Molecular recognition of PrpR by a helical minibinder

The target was PrpR, the propionate catabolism operon regulatory protein of Enterobacteriaceae, possibly represented here by a single domain.

Target sequence: MNKTKDIAASPLCFVSPYPQLAKAAEALVAQLDYAVTIHQTTLNRILDELPLLESRGHQVLISRGGCAEILKKHSKLPVVEIKMSGYDILDALIPFKGQKGTVGIVGFSSVIKGCARVAEQLNINYKIFTLQGNDKETISCLKRQLASTPLDCIVGDTVCQDYFSPLGSQFRLLDSSPASITEALEEARSLYLAFRSQLLERHHLQLILRSV

Starting binder, 94 residues: GDEEREEFRRSARRLMRSASKLLDDFVFEGEPITEEQLKEARKKFKKLVKEFKKFAKKFSGYNVYFLGRFLRTLFVIFGDDDDDDDEEFLRRFR

Predicted structure:
Amino acid sequence: MNKTKDIAASPLCFVSPYPQLAKAAEALVAQLDYAVTIHQTTLNRILDELPLLESRGHQVLISRGGCAEILKKHSKLPVVEIKMSGYDILDALIPFKGQKGTVGIVGFSSVIKGCARVAEQLNINYKIFTLQGNDKETISCLKRQLASTPLDCIVGDTVCQDYFSPLGSQFRLLDSSPASITEALEEARSLYLAFRSQLLERHHLQLILRSV
Amino acid sequence: GDEEREEFRRSARRLMRSASKLLDDFVFEGEPITEEQLKEARKKFKKLVKEFKKFAKKFSGYNVYFLGRFLRTLFVIFGDDDDDDDEEFLRRFR
């Protein structure tokens, strides 16, 4: 195997709000011909860590869910969001097809968008619990709502698993597939290359103009 | 050779994108899905399965299991009663 990964991979930083996503990204990045820095963090820490990330020479950030929302709001760098695909939702919900119990679907709206449509099509009994923020009061309120609702299972991402799995219900992870992560990585790569190409073209034109 | 491998990758990506788009359009449609729209989605899905059968035959020496599993998963919502041949074919992919 030729070592085709180079310093250009330092421009791309995958910001993972939980370890399982970071591990999935590591496996995929190992198969790429460009390097991607993987920064593992949490929703509570990412805002404080952002100045450091911006000082390390990263040019494009990649993340998902609430973490991507925070980065988009506060970072000066472009942020590529790992989108929840219809397949990710369908794959997570199929096991509940034909079950009589109620499934609680919990998360930031960007993570759980489309879950109701799939649940209805699979004839699943469900309730949506939208997470509006990660402050103490918001989490406590949602914990009370979940605890007071008879649920056979809770479906959400790993961030929601950390917050809500102790409530005694089974928890099924709604997570991004390798395909969704790969698509975001390729988008981030393309964005960086387009930006770099524009800078090189401008510099080349400046050199040509001076040589006359 | 390298050219056949590139054709495989290109065709696999095209099929995957078409299947993903079909499902995403259905899942993220803001308006309630009409019965006619569901019928149309099922027709498109049946075409995709037919295309996948041709693709799998053409590239029989290649690993097509990921795409097959993807379509098998979609069959849960897009398959209908007269798709017994398609269901049997897709069962191969776990």

The target's site was mostly helical. Gly86, Tyr87, Ile89, Leu90 and Ile94 formed a largely nonpolar surface beside a stretch carrying Lys113, Gly114, Arg117 and Gln121, with Ala179, Glu183 and Glu186 on another flank. The binder faced it mainly with helix 1, the following loop and helix 3.

All structures and effects on binding were computational predictions, not measurements. Each design was compared with the template, the best binder up to that point.

1. The pair p.Phe28Val + p.Phe70Tyr was predicted to diminish binding. Near the end of binder helix 1, Phe28 had rested against target Ser85, Gly86, Ile89 and Gly114, whereas valine made no lasting contact. In helix 3, Tyr70 still met target Tyr87. The shortened side chain at 28 was therefore the likelier cause, and the starting binder remained the template.

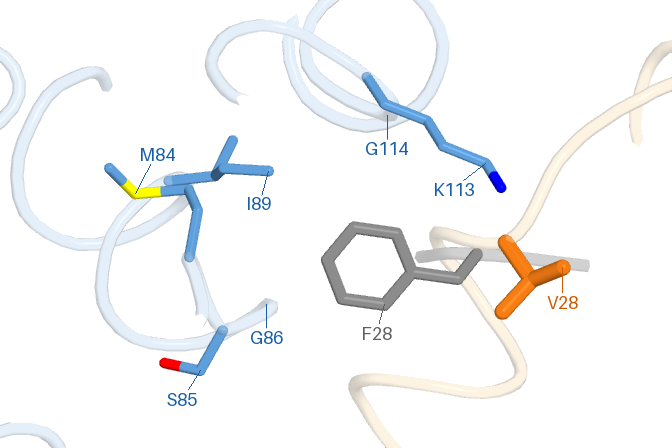
Binder p.Phe28Val near target Ser85, Gly86 and Ile89, with the old side chain gray, the new one orange and target residues blue. Here and below, any dashes link polar atoms that lie close in one sampled model; the text counts only contacts that most of the models share.

2. The combination p.Phe28Met + p.Pro32Ser was computed to be unfavorable. Met28 lay against target Lys113 instead of the patch the ring had covered, suggesting that hydrophobicity alone was insufficient there. In the binder loop, Ser32 gained a backbone hydrogen bond to target Arg117, but neither mutation was kept.

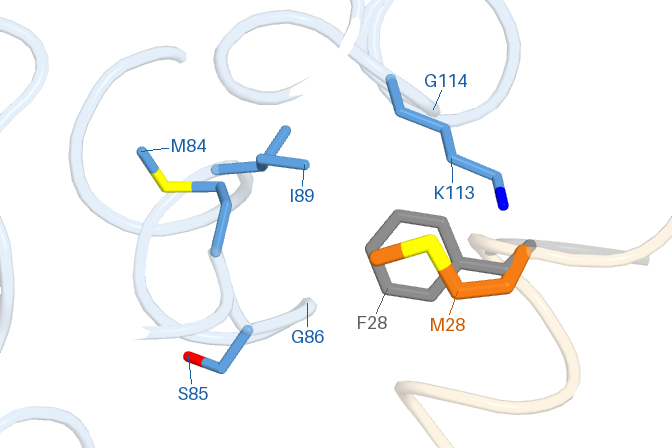
Binder p.Phe28Met near target Gly86, Ile89 and Lys113.

3. With p.Leu23Met + p.Phe26Ile + p.Leu38Ala + p.Phe70Trp, predicted binding diminished sharply. In helix 1, Ile26 kept the backbone hydrogen bond to target Arg117 but lost the ring's packing against Arg117 and Gln121, while Met23 lost touch with target Tyr87. Ala38, in helix 2, gave up a marginal contact with Gln121. Bulky Trp70 reached target Ala179, yet binder Phe28 parted from target Gly86. No single cause could be isolated, and the set was dropped.

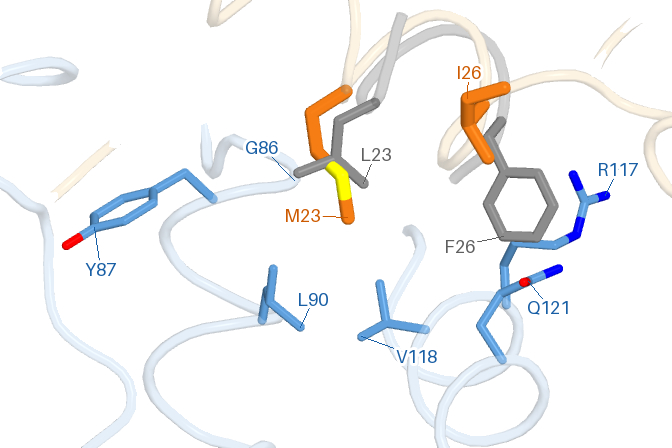
Binder p.Leu23Met + p.Phe26Ile near target Tyr87, Leu90, Arg117 and Gln121.

4. The set p.Asp24Tyr + p.Phe28Tyr + p.Glu29Asp + p.Ile33Arg was computed to be strongly unfavorable. Binder Asp24 had hydrogen-bonded to the backbone of target Gly86, and tyrosine made no stable contact in its place. Tyr28 left the phenylalanine's patch for target Lys113 and a hydrogen bond to the Met84 backbone. In the loop, Asp29 preserved a backbone bond to target Arg117, but Arg33 placed a positive charge beside that arginine, probably adding repulsion. The template stood.

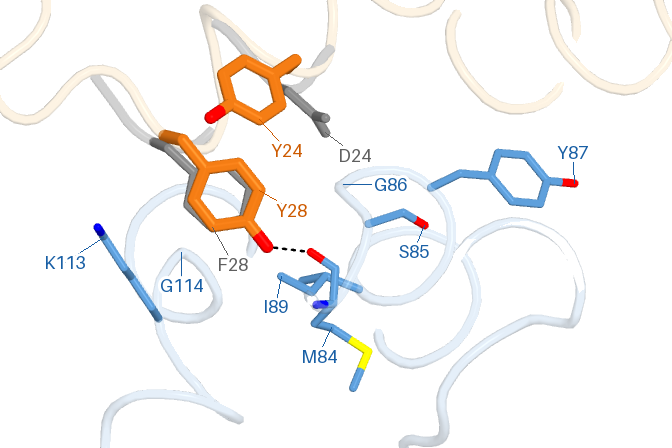
Binder p.Phe28Tyr + p.Asp24Tyr near target Met84, Gly86 and Lys113.

5. A large drop in binding was predicted for p.Val27Ile + p.Phe28Asp + p.Glu29Trp + p.Thr73Gly. Ile27 retained target Gly114 and Val118 but not Gly86, and charged Asp28 abandoned the nonpolar patch. Trp29 kept the backbone bond to target Arg117. In helix 3, glycine removed Thr73's hydrogen bond to target Tyr87 and most of its packing on Tyr87, Leu90 and Ile94. New salt bridges elsewhere apparently could not offset these losses, and nothing was carried forward.

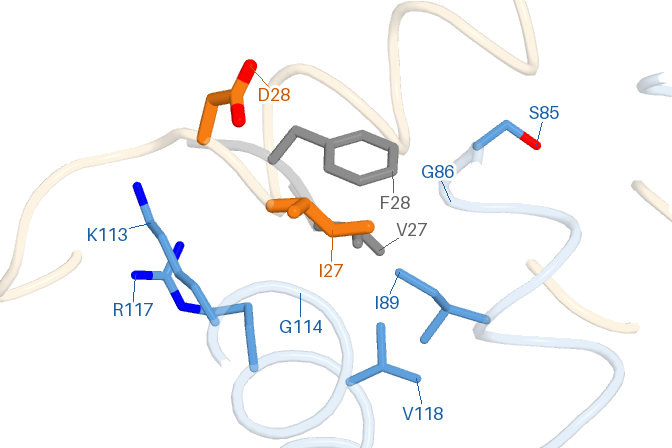
Binder p.Val27Ile + p.Phe28Asp near target Gly86, Ile89, Gly114 and Val118.

6. The mutations p.Phe26Tyr + p.Val27Ala + p.Glu31Gln + p.Ile33Leu were predicted to diminish binding greatly and were discarded. The complex could not be placed reliably, leaving the new contacts unknown. In the template, binder Phe26, Glu31 and Ile33 had all engaged target Arg117, and binder Val27 had covered target Gly86, Gly114 and Val118. Disturbing this cluster at several points may have unseated it.

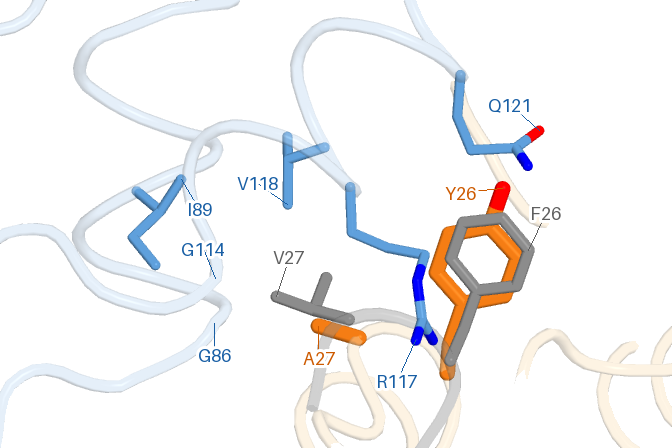
Binder p.Val27Ala + p.Phe26Tyr near target Gly114, Arg117, Val118 and Gln121.

7. The pair p.Phe26Asn + p.Arg69Lys was computed to be highly unfavorable. Small, polar Asn26 only grazed target Arg117 and Gln121, and binder Ile33 also lost its hold on Arg117. Lys69, in helix 3, was as marginal to target Tyr87 as arginine had been. This pointed to the missing ring, since an aromatic face suits the flat guanidinium group of arginine. The template was unchanged.

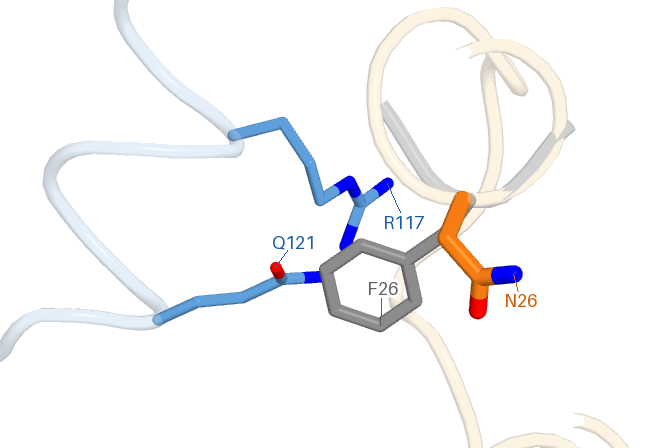
Binder p.Phe26Asn near target Arg117 and Gln121.

8. The set p.Leu23Met + p.Glu29Ala + p.Phe70Met + p.Leu74Met was predicted to boost binding. Met23 preserved leucine's contacts with target Gly86, Tyr87 and Leu90, and Ala29 kept the backbone bond to target Arg117. In helix 3, Met70 spanned target Tyr87 and Ala179, Met74 turned a glancing contact with Tyr87 into steady packing, and binder Arg69 gained a salt bridge to target Asp91. Flexible methionines may have fitted better around the tyrosine, although no mutation could be credited alone. This design became the template.

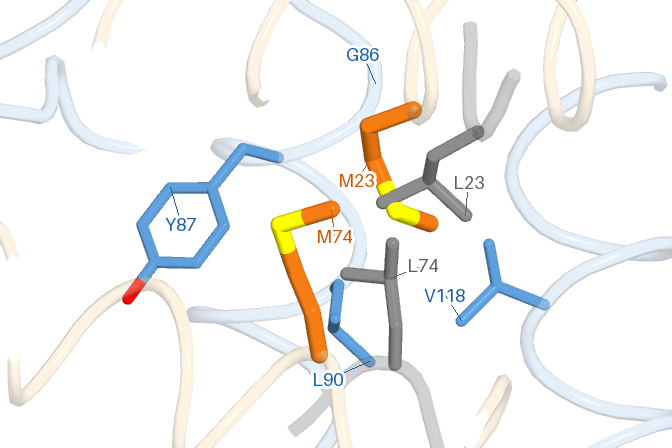
Binder p.Leu23Met + p.Leu74Met near target Gly86, Tyr87 and Leu90.

9. For p.Arg13Tyr + p.Ile77Asp, the computed effect was strongly unfavorable, and no dependable binding arrangement emerged. Arg13, in helix 1, had formed a salt bridge with target Glu186, while Ile77, in helix 3, had leaned on target Leu90 and Gln121. A carboxylate beside leucine would be costly to strip of water, a plausible but unconfirmed explanation. Both mutations were dropped.

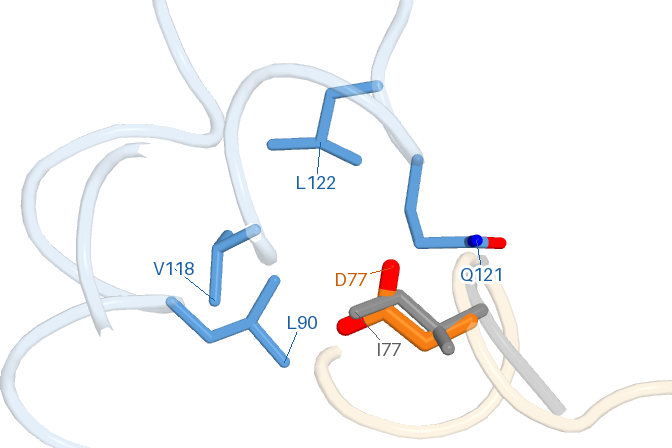
Binder p.Ile77Asp, laid onto the template's pose, near target Leu90, Gln121 and Leu122.

10. The combination p.Met16Arg + p.Met23Leu + p.Phe28Leu + p.Met74Leu was predicted to diminish binding. In helix 1, Arg16 kept contact with target Ala179 and added salt bridges to Glu183 and Glu186, and the restored leucines at 23 and 74 held the methionines' partners. Leu28, however, merely brushed target Ser85, Gly86 and Ile89, and binder Phe26 and Ile33 stopped packing on target Arg117. The lost packing seemed to outweigh the added charge pairs, and the template was retained.

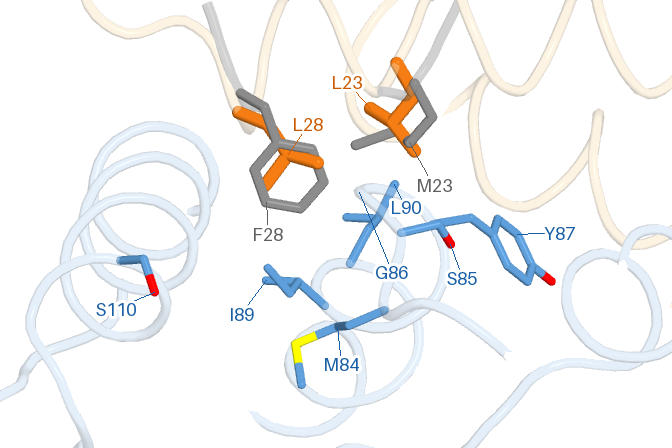
Binder p.Phe28Leu + p.Met23Leu near target Ser85, Gly86, Ile89 and Leu90.

11. Predicted binding diminished steeply with p.Glu6Asn + p.Met70Ser. Position 6, early in helix 1, had no stable target contact before or after. Ser70 still touched target Tyr87 but no longer reached Ala179, and binder Arg17 lost its salt bridge to target Glu183. A small polar residue probably left this space underfilled. Neither mutation was adopted.

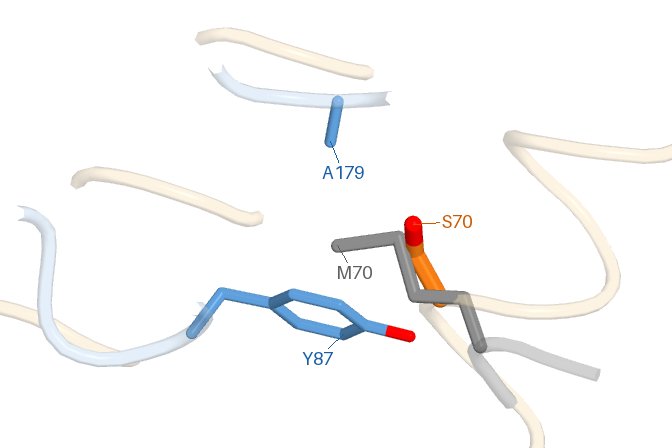
Binder p.Met70Ser near target Tyr87 and Ala179.

12. The set p.Arg9Leu + p.Arg17His + p.Phe66Met + p.Ile77Glu was computed to be unfavorable and was set aside. In helix 1, Leu9 forfeited a salt bridge to target Asp33, and His17 replaced one to Glu183 with a hydrogen bond. In helix 3, Met66 kept target Pro178 and added target Leu28. Glu77 retained isoleucine's partners but brought charge close to target Leu90. Binder Arg69 also lost target Asp91, so weakened charge pairing probably contributed.

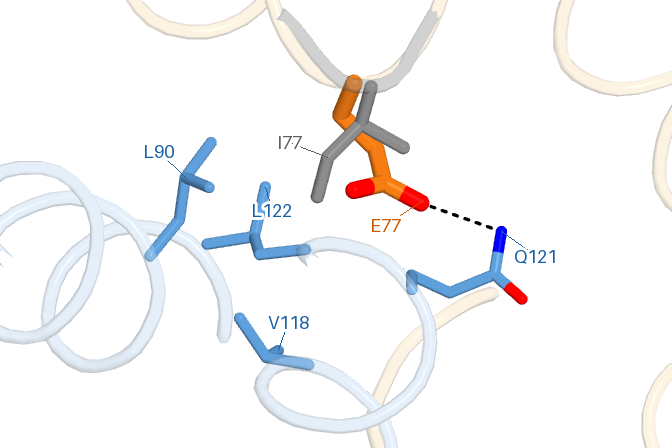
Binder p.Ile77Glu near target Leu90, Gln121 and Leu122.

13. The pair p.Asp24Leu + p.Val76Leu was predicted to diminish binding severely, and the binder's placement was too uncertain to read contacts from. A leucine side chain could not reproduce Asp24's hydrogen bond to the target Gly86 backbone. Leu76, in helix 3, might also have crowded target Ile94 and Lys97, where valine had fitted. The template stayed.

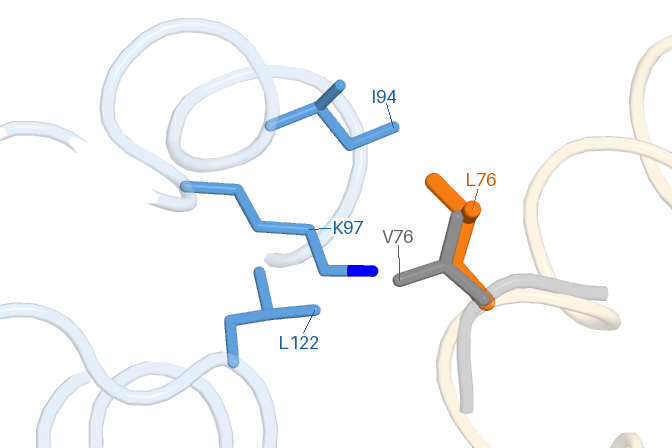
Binder p.Val76Leu near target Ile94, Lys97 and Leu122.

14. The combination p.Arg13Leu + p.Gly30Asp was computed to be favorable. Leu13 gave up the salt bridge to target Glu186 but still packed against that residue, so the charge at 13 appeared dispensable. Gly30, in the loop, had only skimmed target Arg117, whereas Asp30 made a backbone hydrogen bond to target Lys113. Its negative charge may also have suited these basic surroundings. The separate contributions were unresolved, and both mutations entered the template.

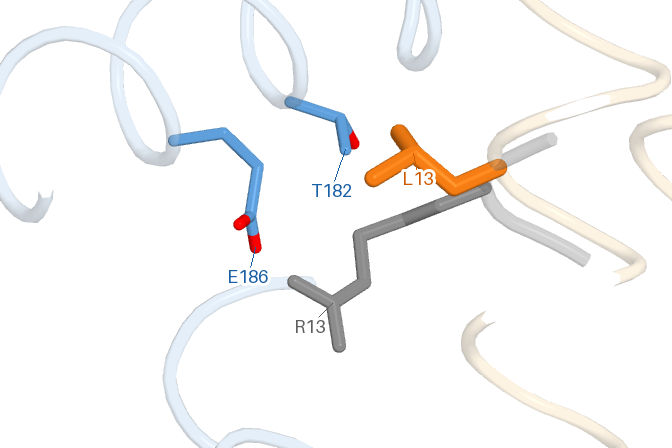
Binder p.Arg13Leu near target Thr182 and Glu186.

15. With p.Met16His + p.Ala29Asp + p.Phe66Glu + p.Met74Leu, binding was predicted to diminish. His16 kept target Ala179 but lost Thr182, and Glu66 kept target Pro178 but lost Ala179. Asp29 and Leu74 preserved the earlier contacts, while binder Phe26 ceased packing on target Arg117. Polar replacements probably covered the patch around Ala179 less well, despite new salt bridges from the start of helix 1. The mutations were not kept.

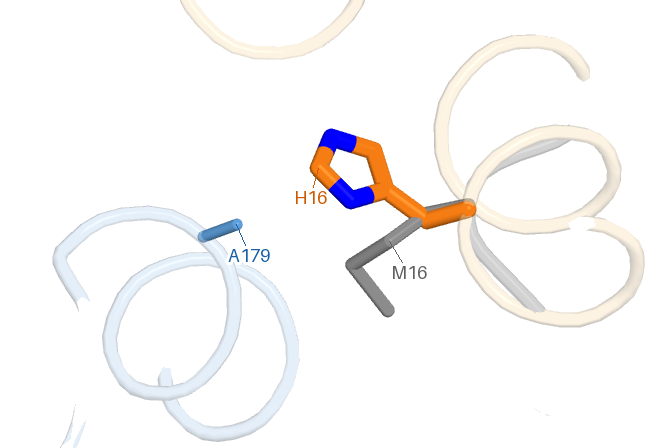
Binder p.Met16His near target Ala179, with the template laid onto the new pose.

The best binder overall was design 14, which carried p.Arg13Leu + p.Leu23Met + p.Glu29Ala + p.Gly30Asp + p.Phe70Met + p.Leu74Met. It was predicted to bind better than the starting binder, with a confidently modelled interface.

Final sequence: GDEEREEFRRSALRLMRSASKLMDDFVFADEPITEEQLKEARKKFKKLVKEFKKFAKKFSGYNVYFLGRMLRTMFVIFGDDDDDDDEEFLRRFR

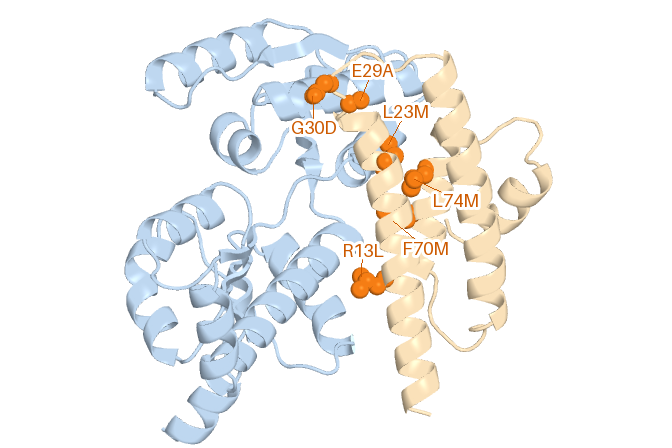
The final complex, with the target pale blue, the binder pale orange and side chains that differ from the start as orange spheres.

Although mutations were always tested in groups, the predictions consistently favored phenylalanine at binder position 28, over target Ser85, Gly86 and Ile89, and at 26, against target Arg117 and Gln121. Every design replacing either ring fared worse, as did those replacing binder Asp24, which bonded to the target Gly86 backbone. Around target Tyr87, Leu90 and Ile94, they favored methionines at binder 23, 70 and 74, with Thr73, Val76 and Ile77 retained and Val27 covering the nearby target glycines. The binder loop held target Arg117 and Lys113 largely through backbone bonds, and the bond at position 29 survived varied side chains.

On the flanks, the favored binder set nonpolar Met16 and Phe66 against target Ala179, and Arg9, Arg17 and Arg69 opposite acidic target residues. The predictions argued against acids at binder 28 and 77, very small residues at 70 and 73, positive charge at 33, and trading nonpolar packing for additional salt bridges.